Designing a minibinder against a RidA family protein

The binder covers a surface formed by the target's N-terminal helix, one face of a second helix and the loops nearby, where hydrophobic and aromatic side chains lie among charged ones. The target is a RidA family protein from Alphaproteobacteria, and the binder has 71 residues and meets it with two helices. Every structure and outcome described here is computed, and none is measured.

Target sequence: MPDDERVKALFTEWGFSDAVVTGDTVYLSGVVAALRPGETDLKLAYTRAMDRLGIILGRAGVTWDDVVEMTTYHTDIPGQMPTFKEVKHLYVKAPFPAWTAIGITRLVPDNGITEIKLVAKLPKKKDGSGTP

Starting binder: HRPLTPAERKTKLKLMTALFMEFIDLDSAAYPVEQAYKREGKPELKELLRRVYAAMSNVVDQYELVKKIYP

Computed backbone of the complex, before any changes:
Amino acid sequence: MPDDERVKALFTEWGFSDAVVTGDTVYLSGVVAALRPGETDLKLAYTRAMDRLGIILGRAGVTWDDVVEMTTYHTDIPGQMPTFKEVKHLYVKAPFPAWTAIGITRLVPDNGITEIKLVAKLPKKKDGSGTP
Amino acid sequence: HRPLTPAERKTKLKLMTALFMEFIDLDSAAYPVEQAYKREGKPELKELLRRVYAAMSNVVDQYELVKKIYP
Repeated sequence: MPDDERVKALFTEWGFSDAVVTGDTVYLSGVVAALRPGETDLKLAYTRAMDRLGIILGRAGVTWDDVVEMTTYHTDIPGQMPTFKEVKHLYVKAPFPAWTAIGITRLVPDNGITEIKLVAKLPKKKDGSGTP
Repeated sequence: HRPLTPAERKTKLKLMTALFMEFIDLDSAAYPVEQAYKREGKPELKELLRRVYAAMSNVVDQYELVKKIYP
């Protein structure tokens, strides 16, 4: 395990968390799907990004079934959307989250094709009341 | 001590972004090894995890070096 203080300093410098829990709601930072050098198959970039999101969801105590909102930012909707929908279908099942997809000029990484932002809800405890 | 030029600021940002993304990629690789080790307890998985963590530490070292080059 890398030194926790050095890792915390790294994230503090960029000023973000993978996920923030407030009340019963989990807000995930966007994850960028990016092509590796020489890579042309968009499915590979999308699968890595969705797997990363799955890790973040799991660390926050939720699953893909707990996602209520997805926002996606694409650099080339006509060229990318068919493949994105194909990969998304493997992770996101009915009942579907709210989804907004927007075209953008570029992402922070030069090789980024799509950024994916999620909001999820924590499942209620067994008693369901939330009694203090 | 002196202010960075516009070109140096762009280089600093590009290098720091690339190294941060590499750290994230290594963390994503570490996760399934962590889960497998928790489940199976194999010492070979513990050694693999140690090696992935060492690679992550090296990326942090490189990140800190960039900050020294472009203060």

Each trial makes replacements in the running best, initially the starting binder, and is compared with it. Replaced residues always belong to the binder.

1. Problem: Binder Y31, in the first helix, rests against target I55 and R59. What does Y31F do? Solution: Predicted stability is essentially unchanged, so the starting binder stays. Phenylalanine keeps I55 but loses R59, while binder K14 gains a salt bridge to target D110. The hydroxyl appears dispensable.

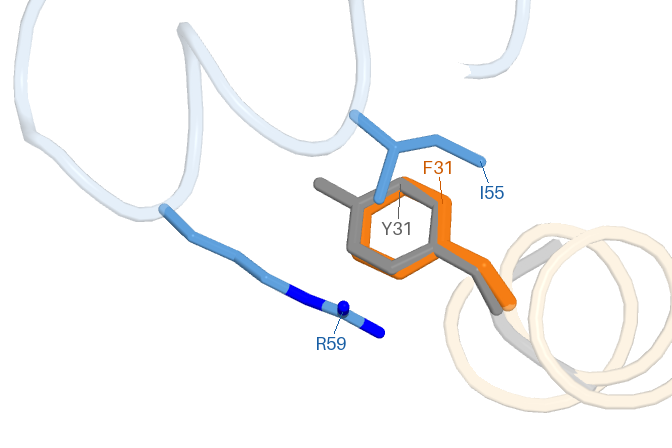
Y31F beside target I55 and R59, with the old side chain gray, the new one orange and target residues blue. These views use one predicted model apiece and draw its polar contacts as dashes; the text counts only contacts that most of the models share.

2. Problem: What follows from F20L and D25E, both in the first helix? Solution: The pair is predicted to stabilize the complex greatly and becomes the running best. Leucine retains target L10, W14 and F16 but releases F11, which binder F23 and D27 now touch. Glutamate, one carbon longer than aspartate, forms a new salt bridge with target R36. Either replacement could be responsible.

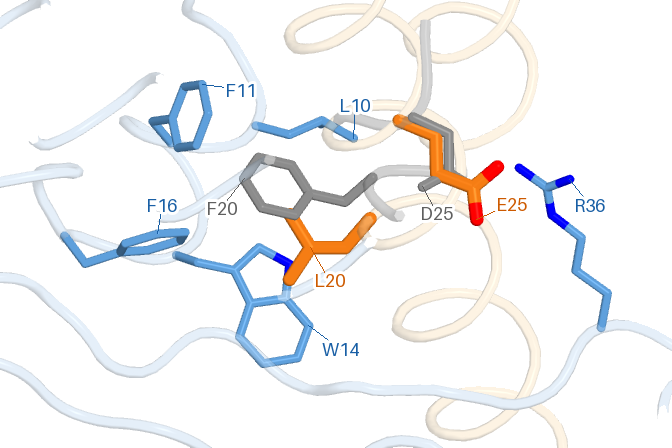
F20L and D25E with target L10, F11, W14, F16 and R36.

3. Problem: Binder S28 hydrogen-bonds to target R52. How do S28D and Y31H fare? Solution: They are predicted to destabilize the complex severely. Aspartate swaps the hydrogen bond for a salt bridge, histidine holds target I55 but not R59, and binder F23 loses target K8 and L10. A new charge pair evidently need not improve an interface.

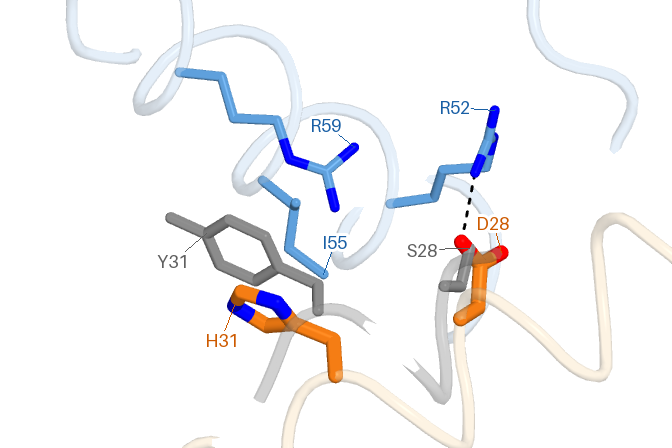
S28D and Y31H with target R52, I55 and R59.

4. Problem: What about S28A and Y31L at the same positions? Solution: The predicted effect is to destabilize the complex. Leucine keeps both of tyrosine's partners, but alanine can only lean on target R52, and binder D27 loses its salt bridge to that arginine. The missing polar contacts may be the cost.

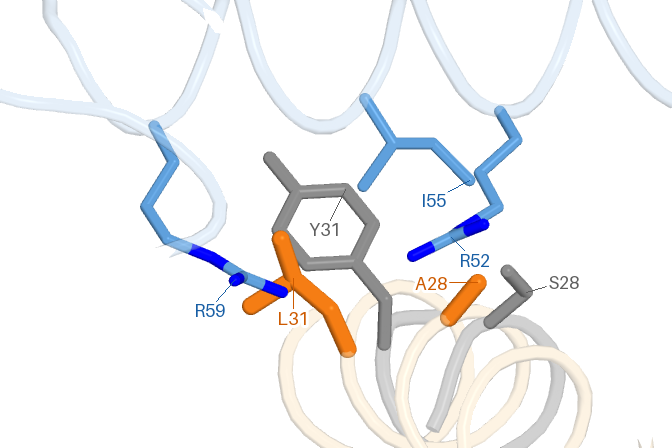
S28A and Y31L with target R52, I55 and R59.

5. Problem: Binder Y53, in the second helix, lies against target P2 and V7. What does Y53R bring? Solution: It is predicted to destabilize the complex sharply. Arginine leaves both partners and touches only target M1. Tyrosine's ring probably fits this small nonpolar patch better.

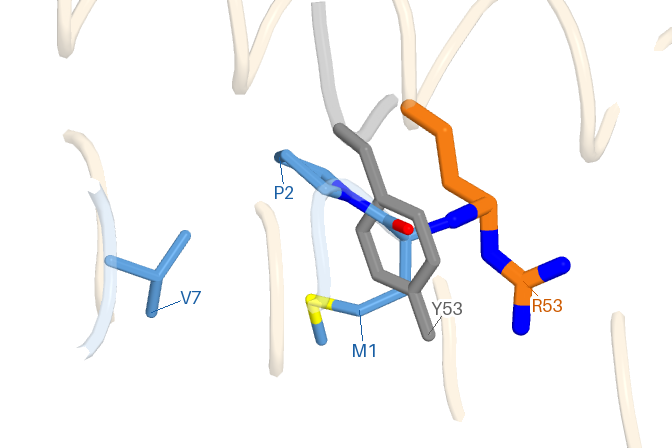
Y53R with target M1, P2 and V7.

6. Problem: Binder F23 sits among target V7, K8, L10 and F11, and binder D61 pairs with target R6. What happens with F23Y and D61N? Solution: Together they are predicted to destabilize the complex greatly. Tyrosine adds hydrogen bonds to the backbone of V7 and K8, but neutral asparagine has no lasting contact, and binder S57 and V60 also let go of R6. Added polarity, lost charge or both could be at fault.

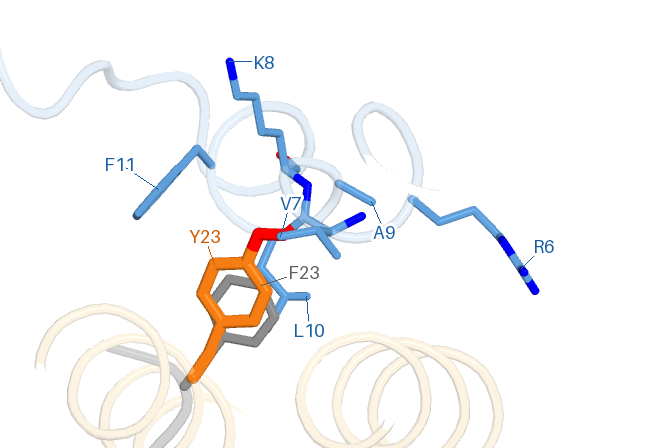
F23Y with target R6 through F11.

7. Problem: How does Y31D, an acid near target R59, change things? Solution: It is predicted to destabilize the complex. Aspartate forms a salt bridge with R59 and still touches target I55, but binder I24 and D27 lose target F11. A short, charged side chain likely covers the isoleucine poorly.

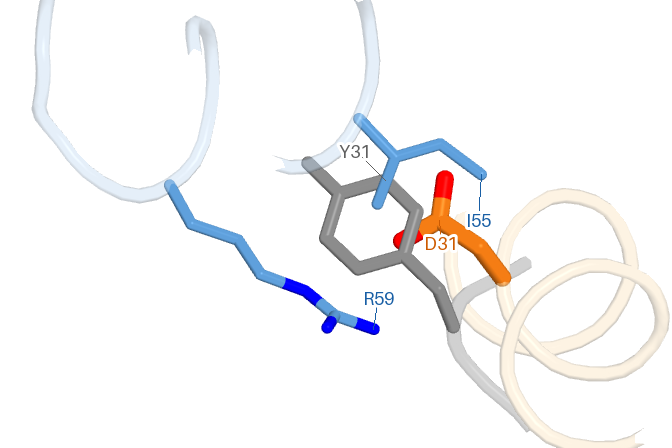
Y31D with target I55 and R59.

8. Problem: What is the effect of E25K and Y63L, one in each helix? Solution: They are predicted to destabilize the complex strongly, and no reliable binding arrangement emerges. Lysine reverses the charge that paired with target R36. Leucine cannot make the hydrogen bond to target W14 that tyrosine made while lying against L10 and E13. Their separate effects are unknown.

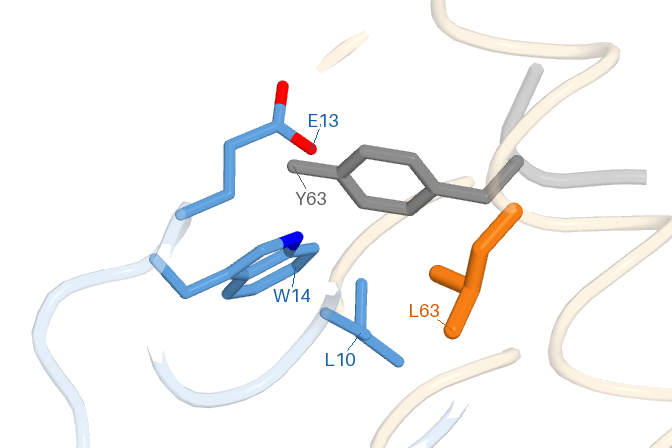
Y63L with target L10, E13 and W14.

9. Problem: Binder T17, in the first helix, touches target W14 and V108. How does T17V fare with Y31L? Solution: This combination is predicted to stabilize the complex and is carried forward. Valine puts a methyl in place of threonine's hydroxyl and adds target P109, which plausibly suits these nonpolar surroundings. Leucine keeps target I55 and R59, and binder P32 now meets I55 too. Neither replacement is tested alone.

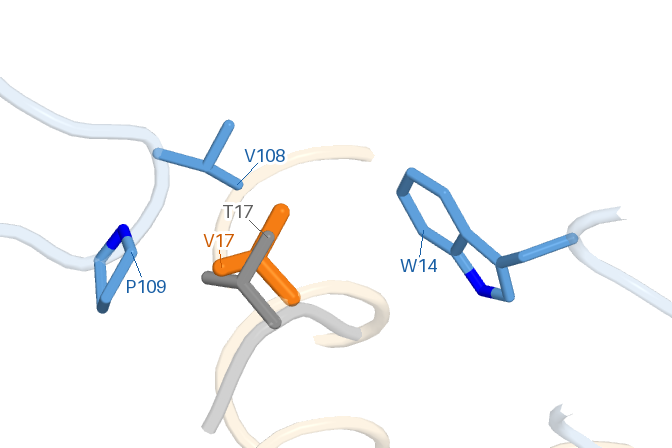
T17V with target W14, V108 and P109.

10. Problem: What comes of L13I and V17Y, both near target W14? Solution: The prediction is that they greatly destabilize the complex. Position 13 only grazes W14 before and after. Tyrosine keeps valine's three partners, but binder M21 loses target P109 and binder F23 loses target K8 and L10. The large ring may push the helix out of place.

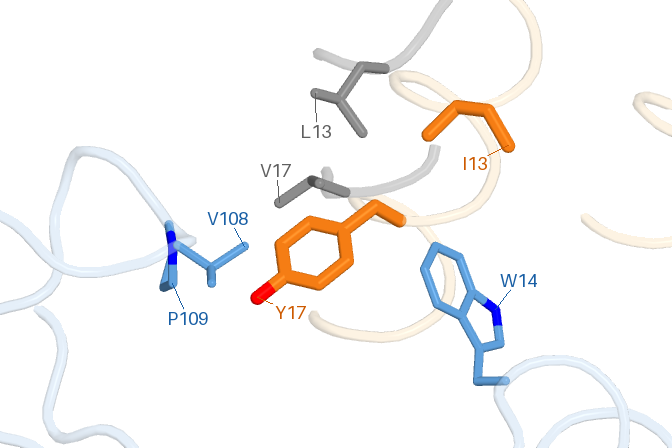
L13I and V17Y with target W14, V108 and P109.

11. Problem: Binder K14 pairs with target D110, and binder K67 with target E13. What do K14S and K67H do? Solution: They are predicted to destabilize the complex heavily. Serine makes no persistent contact, and histidine offers E13 only a hydrogen bond. Both salt bridges disappear, suggesting that at least one matters.

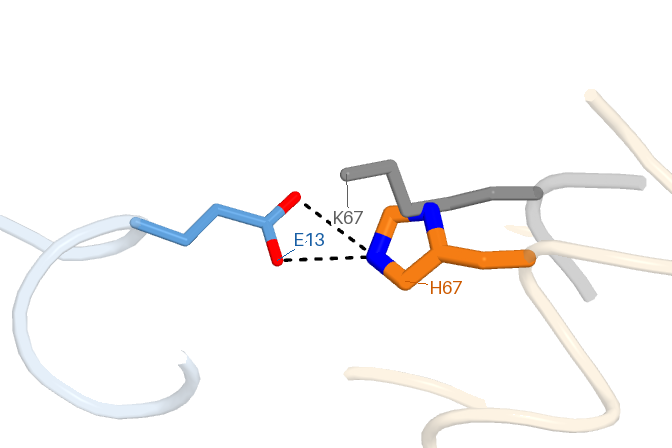
K67H with target E13.

12. Problem: How does the second helix respond to D61N and E64M? Solution: These are predicted to destabilize the complex so much that the binder cannot be placed with confidence. Asparagine removes the charge that paired with target R6, a plausible cause. E64 has no stable target contact beforehand, so contacts cannot explain methionine's part.

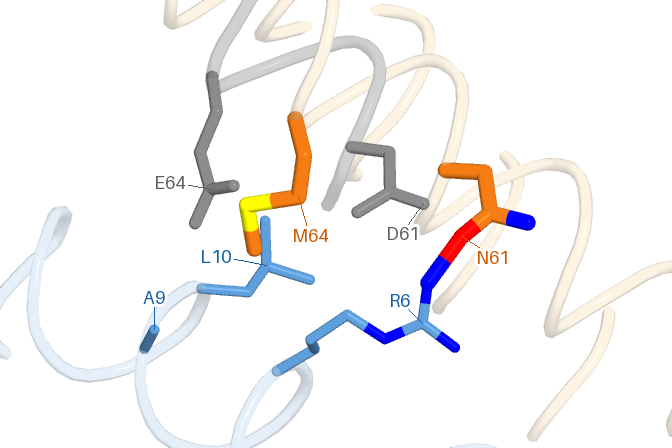
D61N and E64M with target R6, A9 and L10.

13. Problem: What does S28V do on its own? Solution: It is predicted to destabilize the complex. Valine touches target R52, I55 and I56 but cannot hydrogen-bond through its side chain. Binder I24 and D27 lose R52, although binder E25 picks it up. Serine's small hydroxyl seems more useful than extra nonpolar contact.

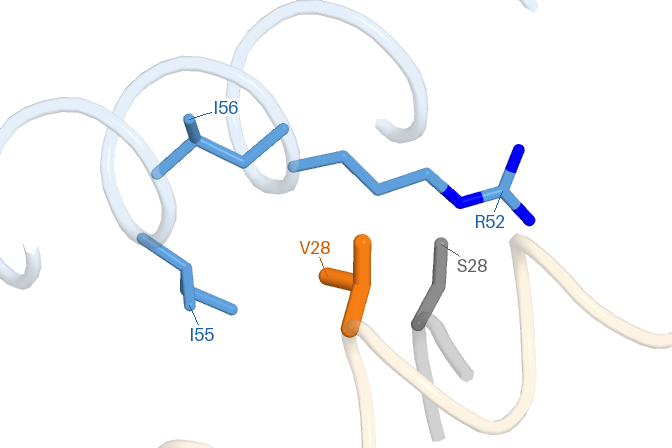
S28V with target R52, I55 and I56.

14. Problem: What results from S28D with L31Y, which restores the starting tyrosine? Solution: The pair is predicted to destabilize the complex. Aspartate pairs with target R52, while binder D27 shifts from that arginine to target R59, so the neighboring acids may compete. Tyrosine keeps leucine's partners, but binder P32 loses target I55.

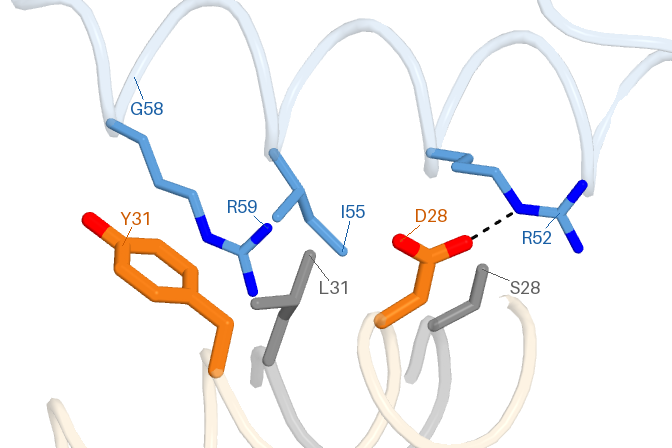
S28D and L31Y with target R52, I55, G58 and R59.

15. Problem: Binder K46, in the second helix, only brushes target M1. What does K46V change? Solution: It is predicted to destabilize the complex drastically, leaving no trustworthy placement. So faint a contact does not explain this. Valine's weaker tendency to form helices is one possibility.

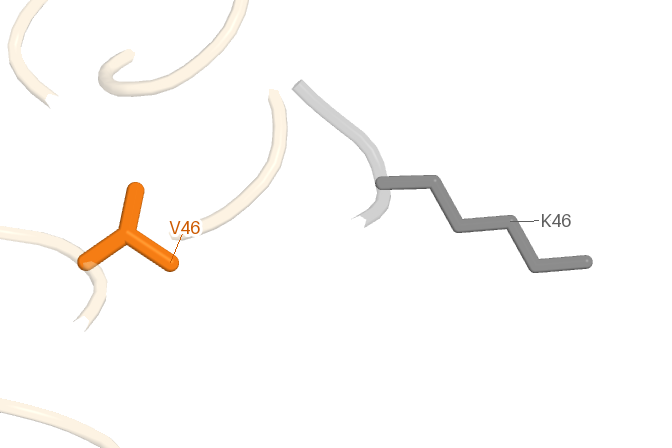
K46V laid onto the earlier design's pose, with no target residue close enough to draw.

16. Problem: How do K46L and Y53W fare near the target's N-terminus? Solution: They are predicted to destabilize the complex greatly. Leucine has no regular target contact. Tryptophan, like arginine before it, trades target P2 and V7 for M1, so an aromatic ring alone may not suffice. Losing the lysine could also contribute.

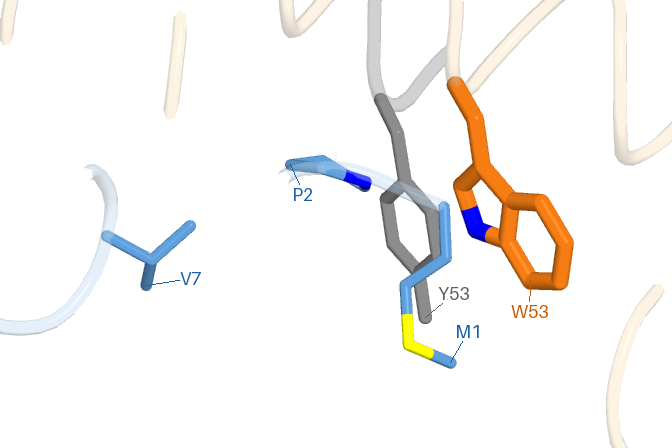
Y53W with target M1, P2 and V7.

17. Problem: Binder P32, in the first helix, touches target I55. What is the outcome of P32K? Solution: It is predicted to stabilize the complex and becomes the running best. Lysine keeps I55, and binder Q35 now reaches it as well. Proline lacks the backbone NH that a helix uses for hydrogen bonding, so replacing it may let this stretch settle against the target.

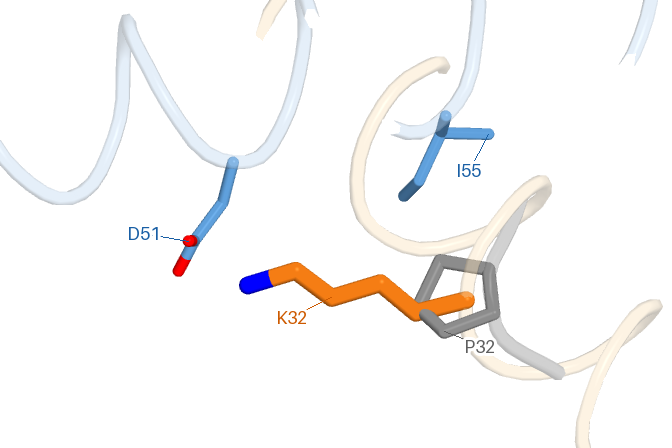
P32K with target D51 and I55.

18. Problem: What happens when F23H accompanies D61N? Solution: They are predicted to destabilize the complex. Histidine hydrogen-bonds to the backbone of target V7 and keeps L10 and F11, but loses K8. Asparagine reduces the salt bridge with target R6 to a hydrogen bond. As in trial 6, the two effects cannot be separated.

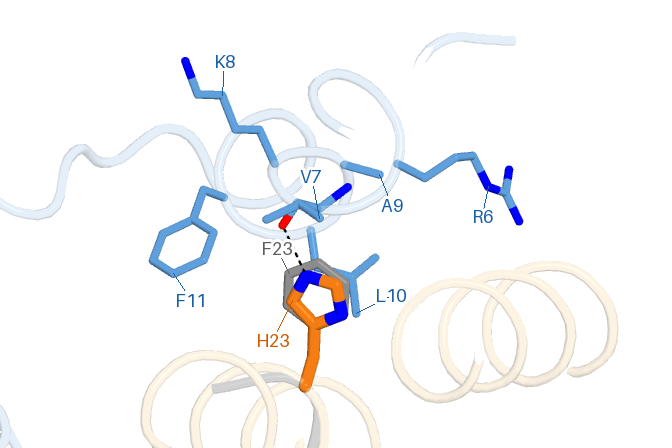
F23H with target R6 through F11.

The overall best comes from trial 17 and carries T17V, F20L, D25E, Y31L and P32K. It is predicted to form a far more stable complex than the starting binder, with a confidently modelled interface.

Final binder: HRPLTPAERKTKLKLMVALLMEFIELDSAALKVEQAYKREGKPELKELLRRVYAAMSNVVDQYELVKKIYP

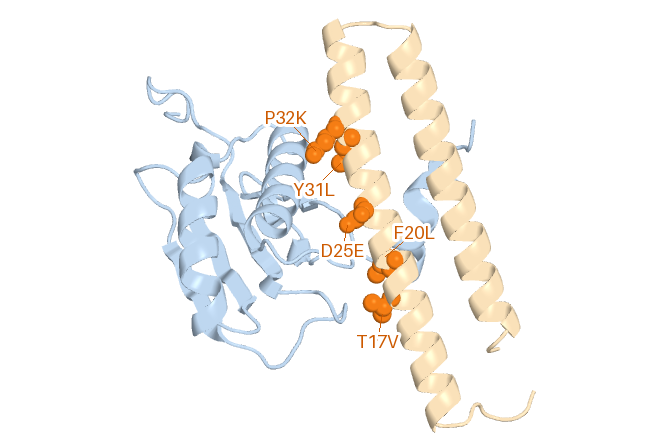
The whole final complex, with the target pale blue, the binder pale orange and side chains that differ from the start as orange spheres.

The predictions favor a nonpolar center on the binder's first helix: valine at 17 against target W14, V108 and P109, leucine at 20 against W14, and phenylalanine at 23 against V7, L10 and F11. Further along, they favor serine at 28 for target R52, leucine or an aromatic at 31 over I55, and lysine over proline at 32. On the second helix, they favor keeping tyrosine at 53 for target P2 and V7 and at 63 for E13 and W14, along with lysine at 46, whose role is unexplained.

Around this center, the favored designs match charges: binder K14 with target D110, E25 with R36, D27 with R52, D61 with R6 and K67 with E13. The predictions argue against an acid at 28 or 31, bulk at 17, added polarity at 23, and removing or reversing these paired charges, though many of those lessons rest on replacements made two at a time.